The target is an AAA family ATPase from Rothia.

Target sequence: MITLVTGAPASGKSTYVRYHAKPGDVIIDLDKIKEFARGDEKLAARLRTAFENRMHTLTQDVWVVRTLTNPADRELYIRRHHVARVVELRAPGEILHSRARGRGDSQEVHEVIDRWLDQNPEMGSTPER

Starting minibinder: MKKLTKAEAETYLLRAFSFPNQGYPDEAERFVAAIEERFPPEEADEDFLRFVEYMKEDIEKAR

The predicted pose of the binder on its target:
Amino acid sequence: MITLVTGAPASGKSTYVRYHAKPGDVIIDLDKIKEFARGDEKLAARLRTAFENRMHTLTQDVWVVRTLTNPADRELYIRRHHVARVVELRAPGEILHSRARGRGDSQEVHEVIDRWLDQNPEMGSTPER
Amino acid sequence: MKKLTKAEAETYLLRAFSFPNQGYPDEAERFVAAIEERFPPEEADEDFLRFVEYMKEDIEKAR
Repeated sequence: MITLVTGAPASGKSTYVRYHAKPGDVIIDLDKIKEFARGDEKLAARLRTAFENRMHTLTQDVWVVRTLTNPADRELYIRRHHVARVVELRAPGEILHSRARGRGDSQEVHEVIDRWLDQNPEMGSTPER
Repeated sequence: MKKLTKAEAETYLLRAFSFPNQGYPDEAERFVAAIEERFPPEEADEDFLRFVEYMKEDIEKAR
């Protein structure tokens, strides 16, 4: 089963997967793939694409971590990659920006946080765990 | 012995690349061994060969 874990930068997507994934589950997370690729961002992105194109062939559970700021791109992603479950993580903008500052993230990341919140307005939800 | 296609070899890498960091270096080694035994290296691209070498390094670090 393919689970998409989505949300703004710093929303806790990788932490959510760490707590919910079981041994033997496949985790497609660009940060972890980048570590595997020795910090090579272009190589990591190519590897993630290859993995996403193959994940539907697996019998194991798959966890995919993606920001997917644009809701239309997210919907296309879900259809294209046979995502069976979506987990959307939310936190207040001030918390997201505080976390990004604590991580030393660039101004570009802060801009993505703002765009994500703007394109995905709150509808009275609570953060999913 | 049946050769792996490129797609099958990539699937083995996908299944196992995180196993060393999860504490399963022996399981990861089995996938690497299968790739090296059954996937012709002349059919591998440069990125794939590099990833296999990274996996071997991670396995040794986890032991």

Every structure and every gain or loss in binding described here was computed, and none was measured.

The first design, A7I+L14F+M55T, was a far poorer predicted binder than the start. In the binder's first helix, Leu14 had nestled against the target's Val26, Ile28, Phe51, Arg54 and Leu58. Phenylalanine kept Ile28 and Phe51 but traded the rest for Ile33 and Leu47, and the binder shifted on the target. Binder Ile7 reached target Phe51 and Arg54, while Thr55, in the third helix, gave up methionine's contact with target Phe36. The ring may have fitted badly, but the three swaps could not be separated.

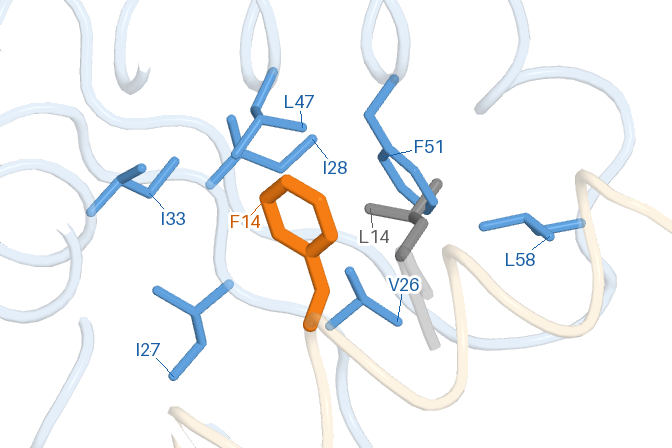
L14F near target Val26, Ile28, Ile33, Leu47 and Phe51, with the old side chain gray, the new one orange and target residues blue. Only one of the repeated predictions is pictured each time, with dashes for its possible hydrogen bonds; the text goes by what most predictions agree on, which may be fewer bonds.

F19L+D47N+E57R scored about level with the start in silico. The third helix lost the salt bridges from Asp47 to target Arg46 and from Glu57 to target Arg38, so neither seemed essential. Binder Phe19 had only grazed target Gly24 and had little to lose. The start remained the working design.

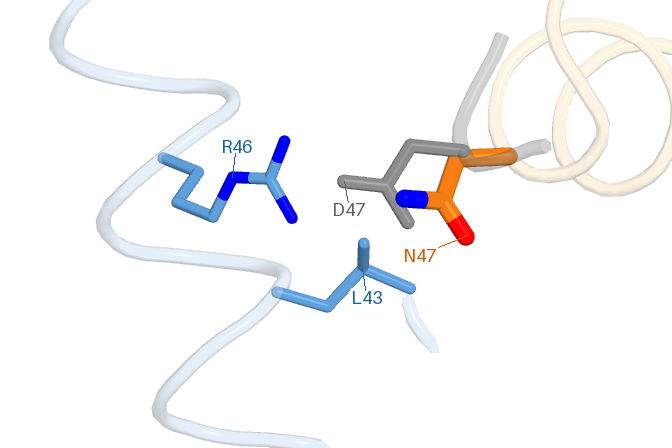
D47N beside target Leu43 and Arg46.

L14Q+Q22N+R50L was less likely to bind, by the model. Binder Gln14 made a hydrogen bond to the backbone of target Phe51 but let go of Ile28, Arg54 and Leu58. Binder positions 22 and 50 hardly met the target before or after, so the likeliest cost was placing a polar amide in a greasy patch.

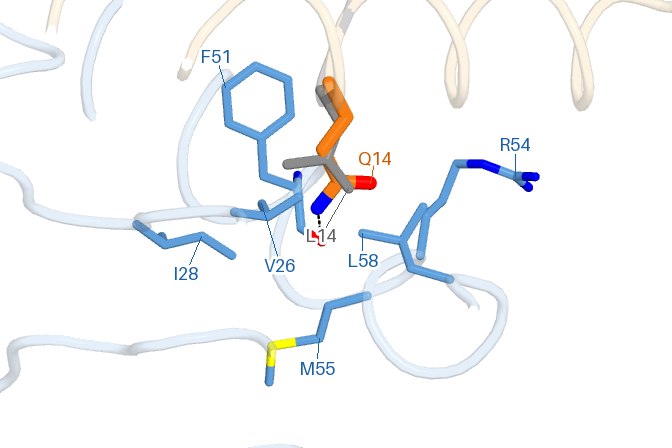
L14Q among target Val26, Ile28, Phe51, Arg54 and Leu58.

N21D outperformed the start in silico and became the working design. Asn21, in the binder's first helix, had no lasting partner, whereas the similarly sized, negatively charged aspartate formed a salt bridge with target Lys32. Nearby, hydrogen bonds appeared from binder Ser18 to the target backbone at Ile27, and from binder Gln22 to the target backbone at Gly24 and Asp25. The charge pair may have helped seat this end of the helix.

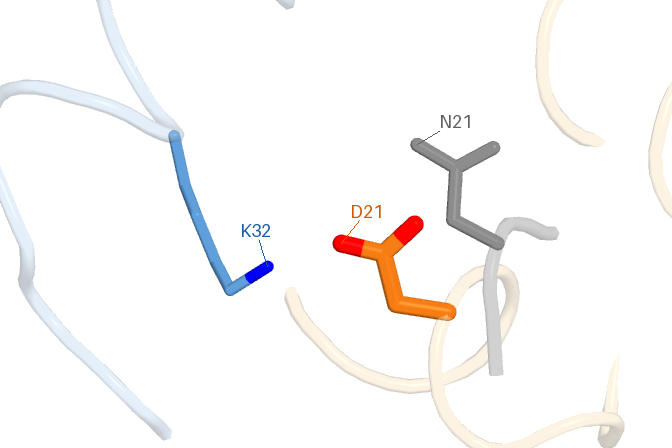
N21D beside target Lys32.

P20L, added next, was expected to help and was carried forward. Binder Pro20 had made no stable contact, but leucine lay against the ring of target Phe36. Proline also lacks the backbone NH that a helix uses for hydrogen bonding, so the gain could reflect a more regular first helix as well as added hydrophobic contact. It came even though binder Leu14 lost touch with target Arg54, Met55 and Leu58.

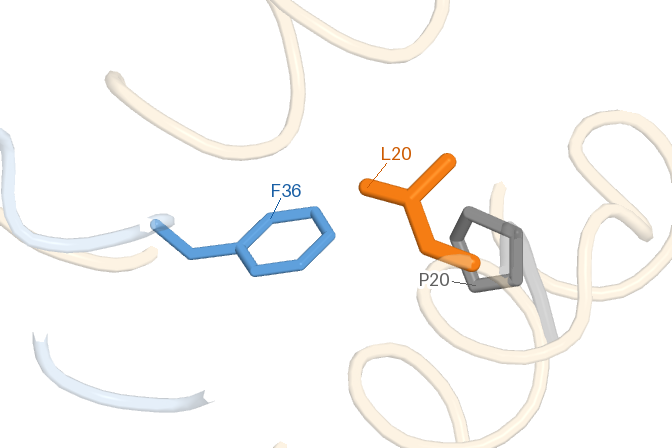
P20L beside target Phe36.

A7E+L14Y+F19N scored far below the working design in the model. Binder Glu7 stayed against target Arg54, and Asn19 dropped the contact with target Gly24. Tyr14 kept leucine's partners and added target Ile33 and Leu47, but its neighbour Leu13 came off target Phe51. A large ring at position 14 was again a suspect, despite its wider reach.

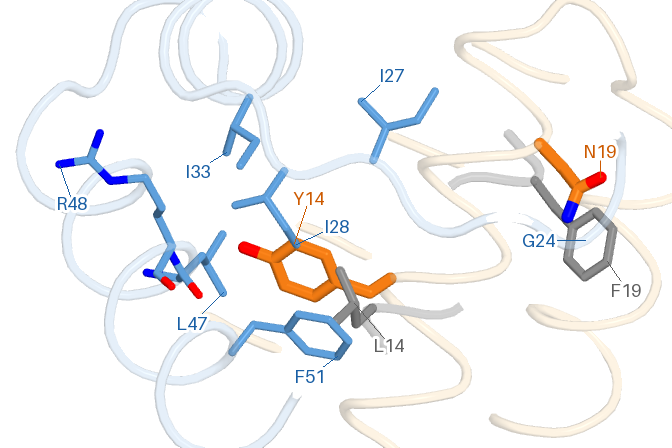
L14Y+F19N with target Gly24, Ile28, Ile33, Leu47 and Phe51.

Y24F left predicted binding essentially unchanged and was not kept. This binder loop residue rested on target Pro23 with or without its hydroxyl, which suggests that the group added little.

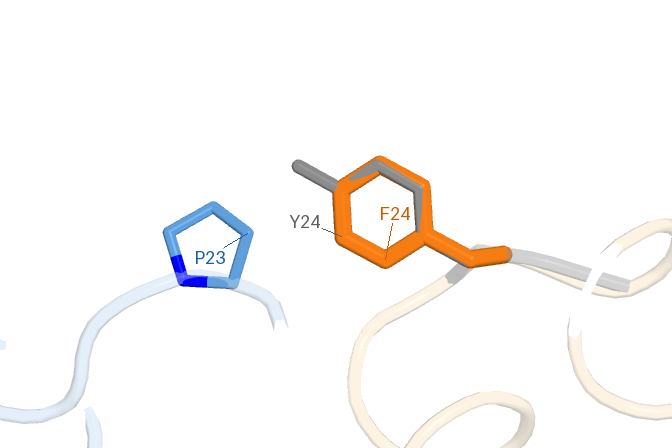
Y24F beside target Pro23.

K2R made no real difference in silico either. Neither lysine nor arginine engaged the target from the binder's N-terminal loop, and the charge stayed the same.

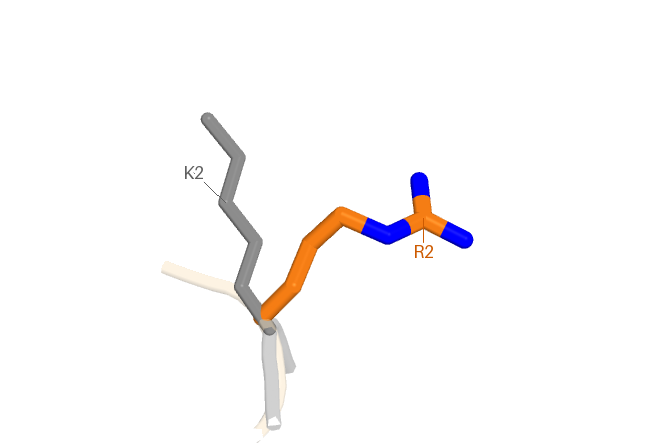
K2R, with no target residue close enough to draw.

F19Y+Y54E+D58E was expected to hurt badly. In the binder's third helix, Tyr54 had leaned on target Ala37 and Arg38, with its backbone hydrogen-bonded to Arg38. Glutamate only brushed that surface. Binder Glu58 still touched target Phe36 but lost aspartate's salt bridge to Arg38, so keeping the charge did not preserve the pairing. Since binder Tyr19 met target Gly24 as before, the damage probably lay around Arg38.

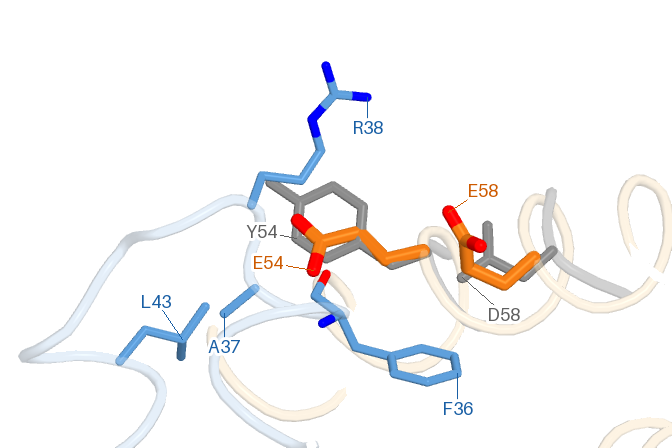
Y54E+D58E with target Phe36, Ala37, Arg38 and Leu43.

F17H+F51Y+Y54F was about as likely to bind as the working design, by the model, and was set aside. In the first helix, His17 held on to target Lys32, Ile33 and Phe36 and added a hydrogen bond to the backbone of Ile27. In the third, binder Tyr51 kept all its hydrophobic partners, and Phe54 still covered target Ala37 and Arg38. Each swap exchanged one ring for another, which plausibly preserved the fit.

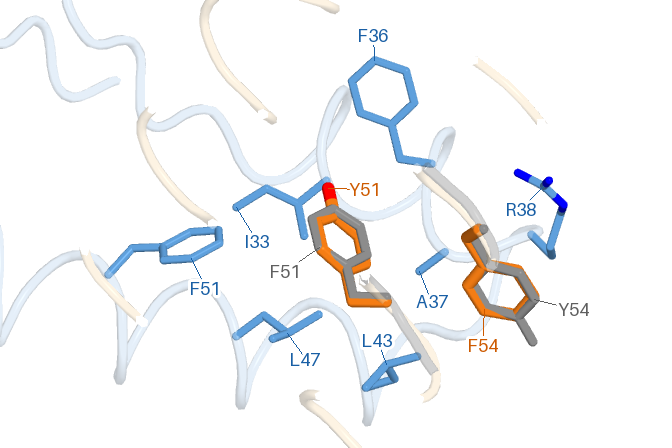
Binder F51Y+Y54F with the target's Ile33, Phe36, Ala37, Arg38, Leu47 and Phe51.

S18T+R50H+Y54H underperformed by a wide margin in silico. Binder Thr18 retained serine's hydrogen bond to the backbone of target Ile27, although binder Gln22 slipped off that residue. His50 lost arginine's salt bridge to target Asp40, along with its unfavourable closeness to Arg46. His54 kept tyrosine's contacts with a smaller, more polar ring. The missing salt bridge may have mattered, but the contacts did not fully explain so large a drop.

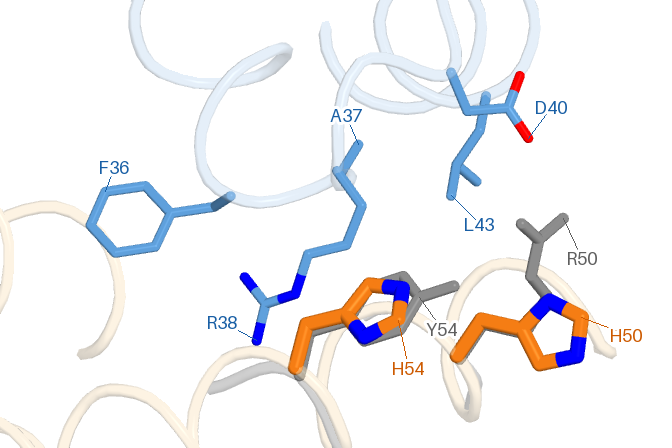
R50H+Y54H with target Phe36, Ala37, Arg38, Asp40 and Leu43.

K6F was predicted to be neutral and was not adopted. Position 6, early in the binder's first helix, had no persistent target contact with either side chain, and the small rearrangements elsewhere brought no net benefit.

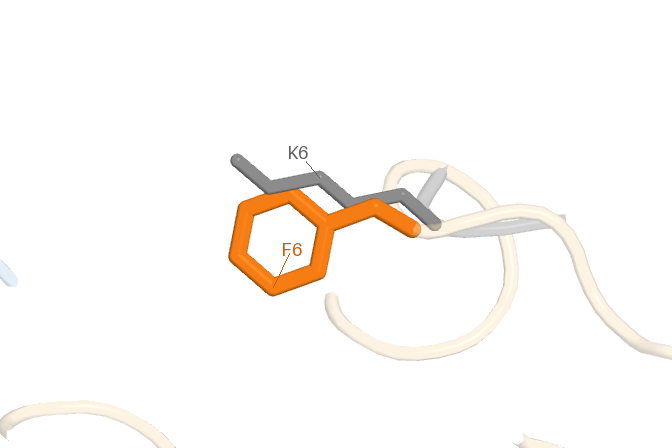
K6F, with no target residue near enough to show.

Y54F alone scored on a par with the working design in the model. Phenylalanine preserved the contacts with target Ala37 and Arg38, including the hydrogen bond, which came from the binder's backbone and needed no hydroxyl. Tyrosine stayed.

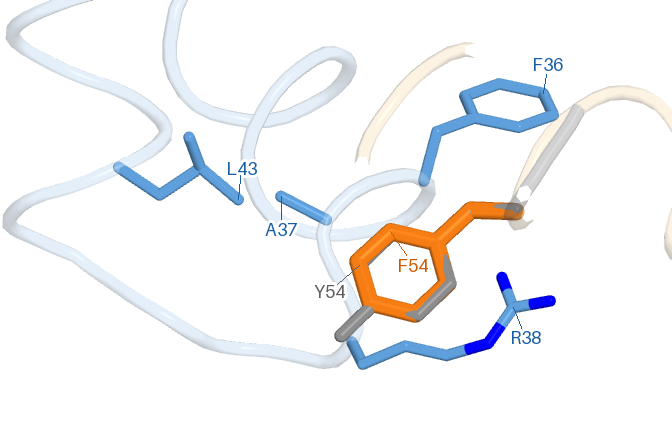
Y54F with target Phe36, Ala37, Arg38 and Leu43.

L20W gave a poorer predicted binder. Tryptophan failed to take over leucine's place on target Phe36 and found no other regular partner. Binder Asp21 also left Phe36, and binder Arg50 lost its salt bridge to target Asp40. The indole was probably too bulky to sit where leucine had.

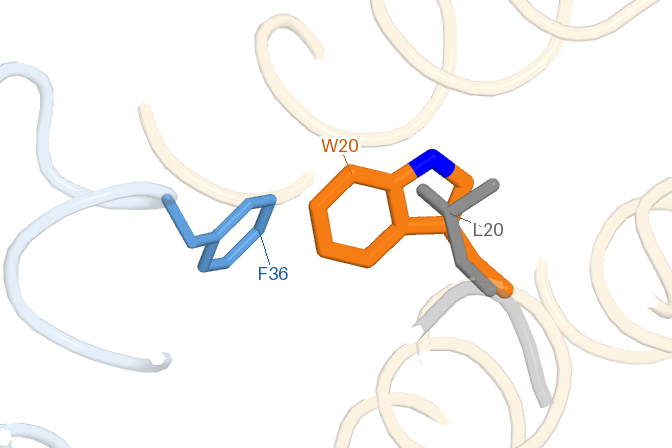
L20W near target Phe36.

K6F+A7K+R63Q was more likely to bind, by the model, and became the working design. Binder Lys7 lay against target Arg54 as alanine had, now bringing like charges together, while Phe6 and the C-terminal Gln63 stayed clear of the target. Elsewhere, binder Leu14, Phe17 and Tyr54 picked up target Met55, Phe51 and Leu43, respectively, and contacts with target Pro23 and Gly24 fell away. The binder may have settled more snugly, but the swapped residues' own contacts did not explain the gain. K6F had been neutral alone, which pointed to the other swaps or to the combination.

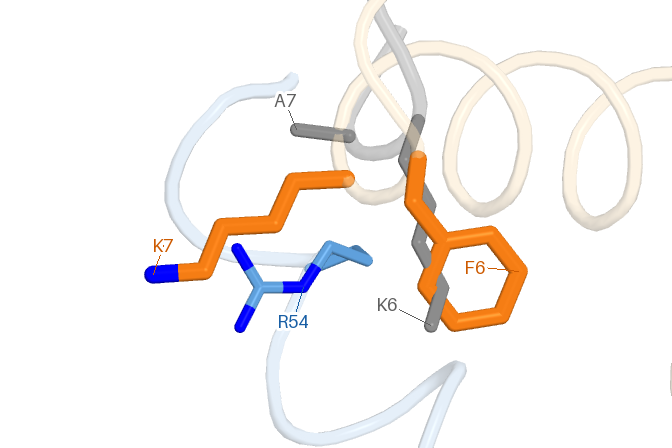
K6F+A7K with target Arg54.

L14V+F17W+F51V scored far below this new working design in silico. The shorter Val14 no longer reached target Val26, Ile28 or Met55, and binder Val51 lost target Ile33 and Ala37. Trp17 kept phenylalanine's partners, but binder Leu20 and Asp21 came away from target Phe36, and Ser18 lost its hydrogen bond to target Ile27. Shrinking two central side chains while enlarging a third probably spoiled the match between the surfaces.

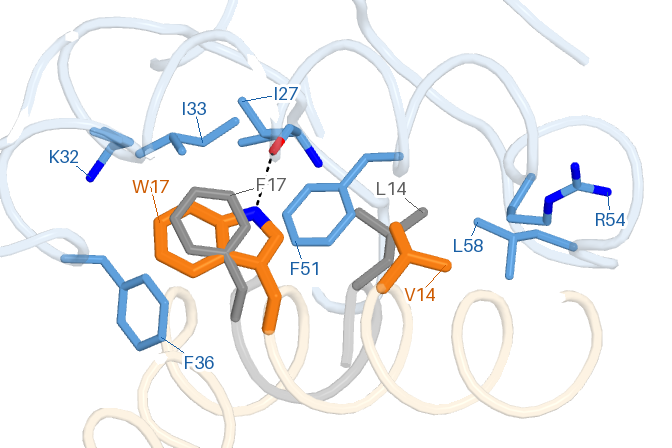
L14V+F17W with target Ile27, Lys32, Ile33, Phe36, Phe51 and Leu58.

K7E+E10V+L14F was much less likely to bind, by the model. Binder Glu7 removed the like-charge pairing with target Arg54, but Val10 gave up the salt bridge that Glu10 had made to the same arginine. Phe14 again moved toward target Ile33 and Leu47, abandoning Val26, Ile28 and Met55, while binder Leu13 and Phe17 lost target Phe51. This fitted the idea that a ring at 14 disturbs its neighbours, though the lost salt bridge could have contributed.

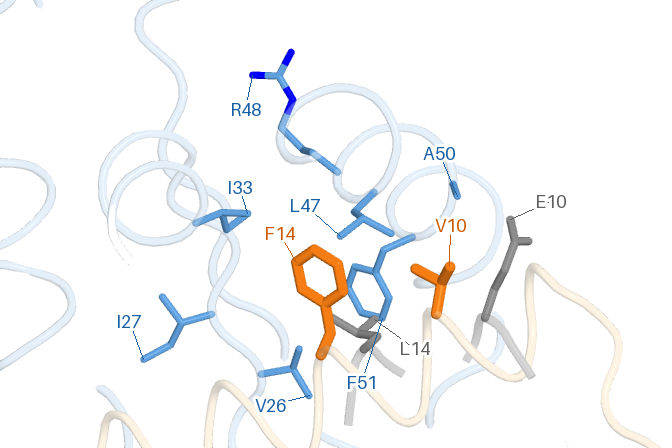
E10V+L14F with target Val26, Ile33, Leu47, Ala50 and Phe51.

D47E was expected neither to help nor to hurt, and was left out. The longer side chain stayed on target Leu43 and reached Arg46 to form a salt bridge. Removing that bridge had also been tolerated earlier, perhaps because water competes well for charges at the rim of an interface.

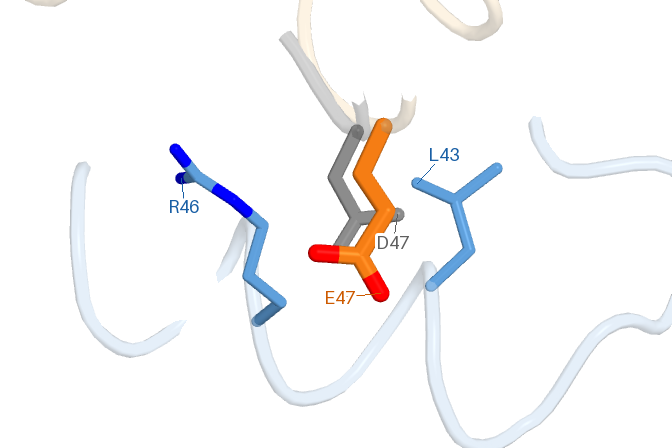
D47E beside target Leu43 and Arg46.

F17Y roughly matched the working design in silico and was not taken up. The ring kept target Lys32, Ile33, Phe36 and Phe51, and the tyrosine added a hydrogen bond to the backbone of target Asp29. Binder Tyr54 meanwhile lost its backbone hydrogen bond to target Arg38, possibly offsetting any gain.

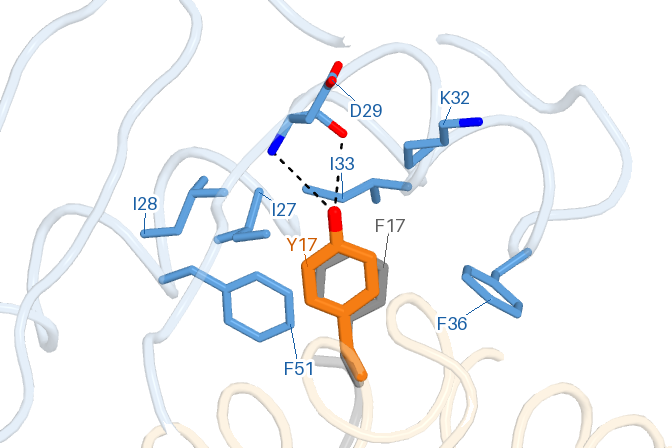
F17Y with target Asp29, Lys32, Ile33, Phe36 and Phe51.

The best design overall carried K6F+A7K+P20L+N21D+R63Q. It was a far better predicted binder than the start, with a confidently modelled interface.

Final sequence: MKKLTFKEAETYLLRAFSFLDQGYPDEAERFVAAIEERFPPEEADEDFLRFVEYMKEDIEKAQ

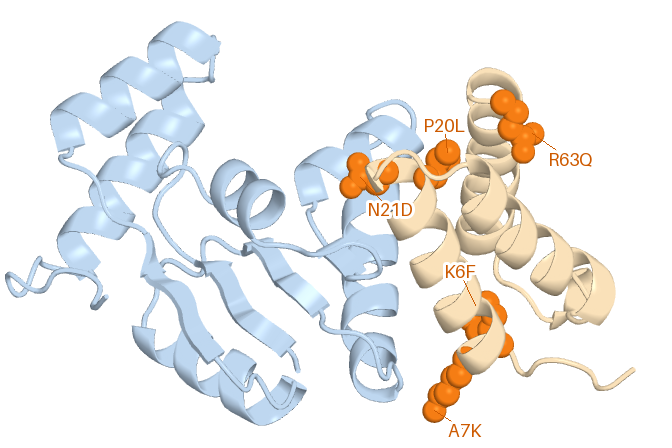
The final complex, with the target pale blue, the binder pale orange and the side chains that differ from the start as orange spheres.

For this target, the predictions favoured a hydrophobic centre built from the binder's first and third helices. Binder position 14 appeared to want leucine against target Val26, Ile28, Phe51 and Met55. Every design with an aromatic, smaller or polar residue there fared worse, although each carried other swaps too. Rings suited binder positions 17, 51 and 54, which together covered target Ile33, Phe36, Ala37, Arg38 and Leu47. Phenylalanine and tyrosine were about interchangeable at all three, and histidine was tolerated at 17.

The clearest predicted gains from single swaps were leucine at binder position 20, against target Phe36, and aspartate at 21. That aspartate first paired with target Lys32, and in the final model it lay against Lys32 while bridging to target Arg18. Around the centre, the best design had binder Ser18 and Gln22 hydrogen-bonded to the target backbone, and salt bridges from binder Glu10, Arg50 and Asp58 to target Arg54, Asp40 and Arg38, respectively. Those are reasonable to preserve, though none was tested alone.

The predictions argued against proline or tryptophan at binder position 20 and, less directly, against valine at 51 and glutamate or histidine at 54. They gave no reward for an extra hydrogen bond at 17 or a salt bridge at 47, so side chains that fit the hydrophobic surface look more valuable than simply adding polar contacts.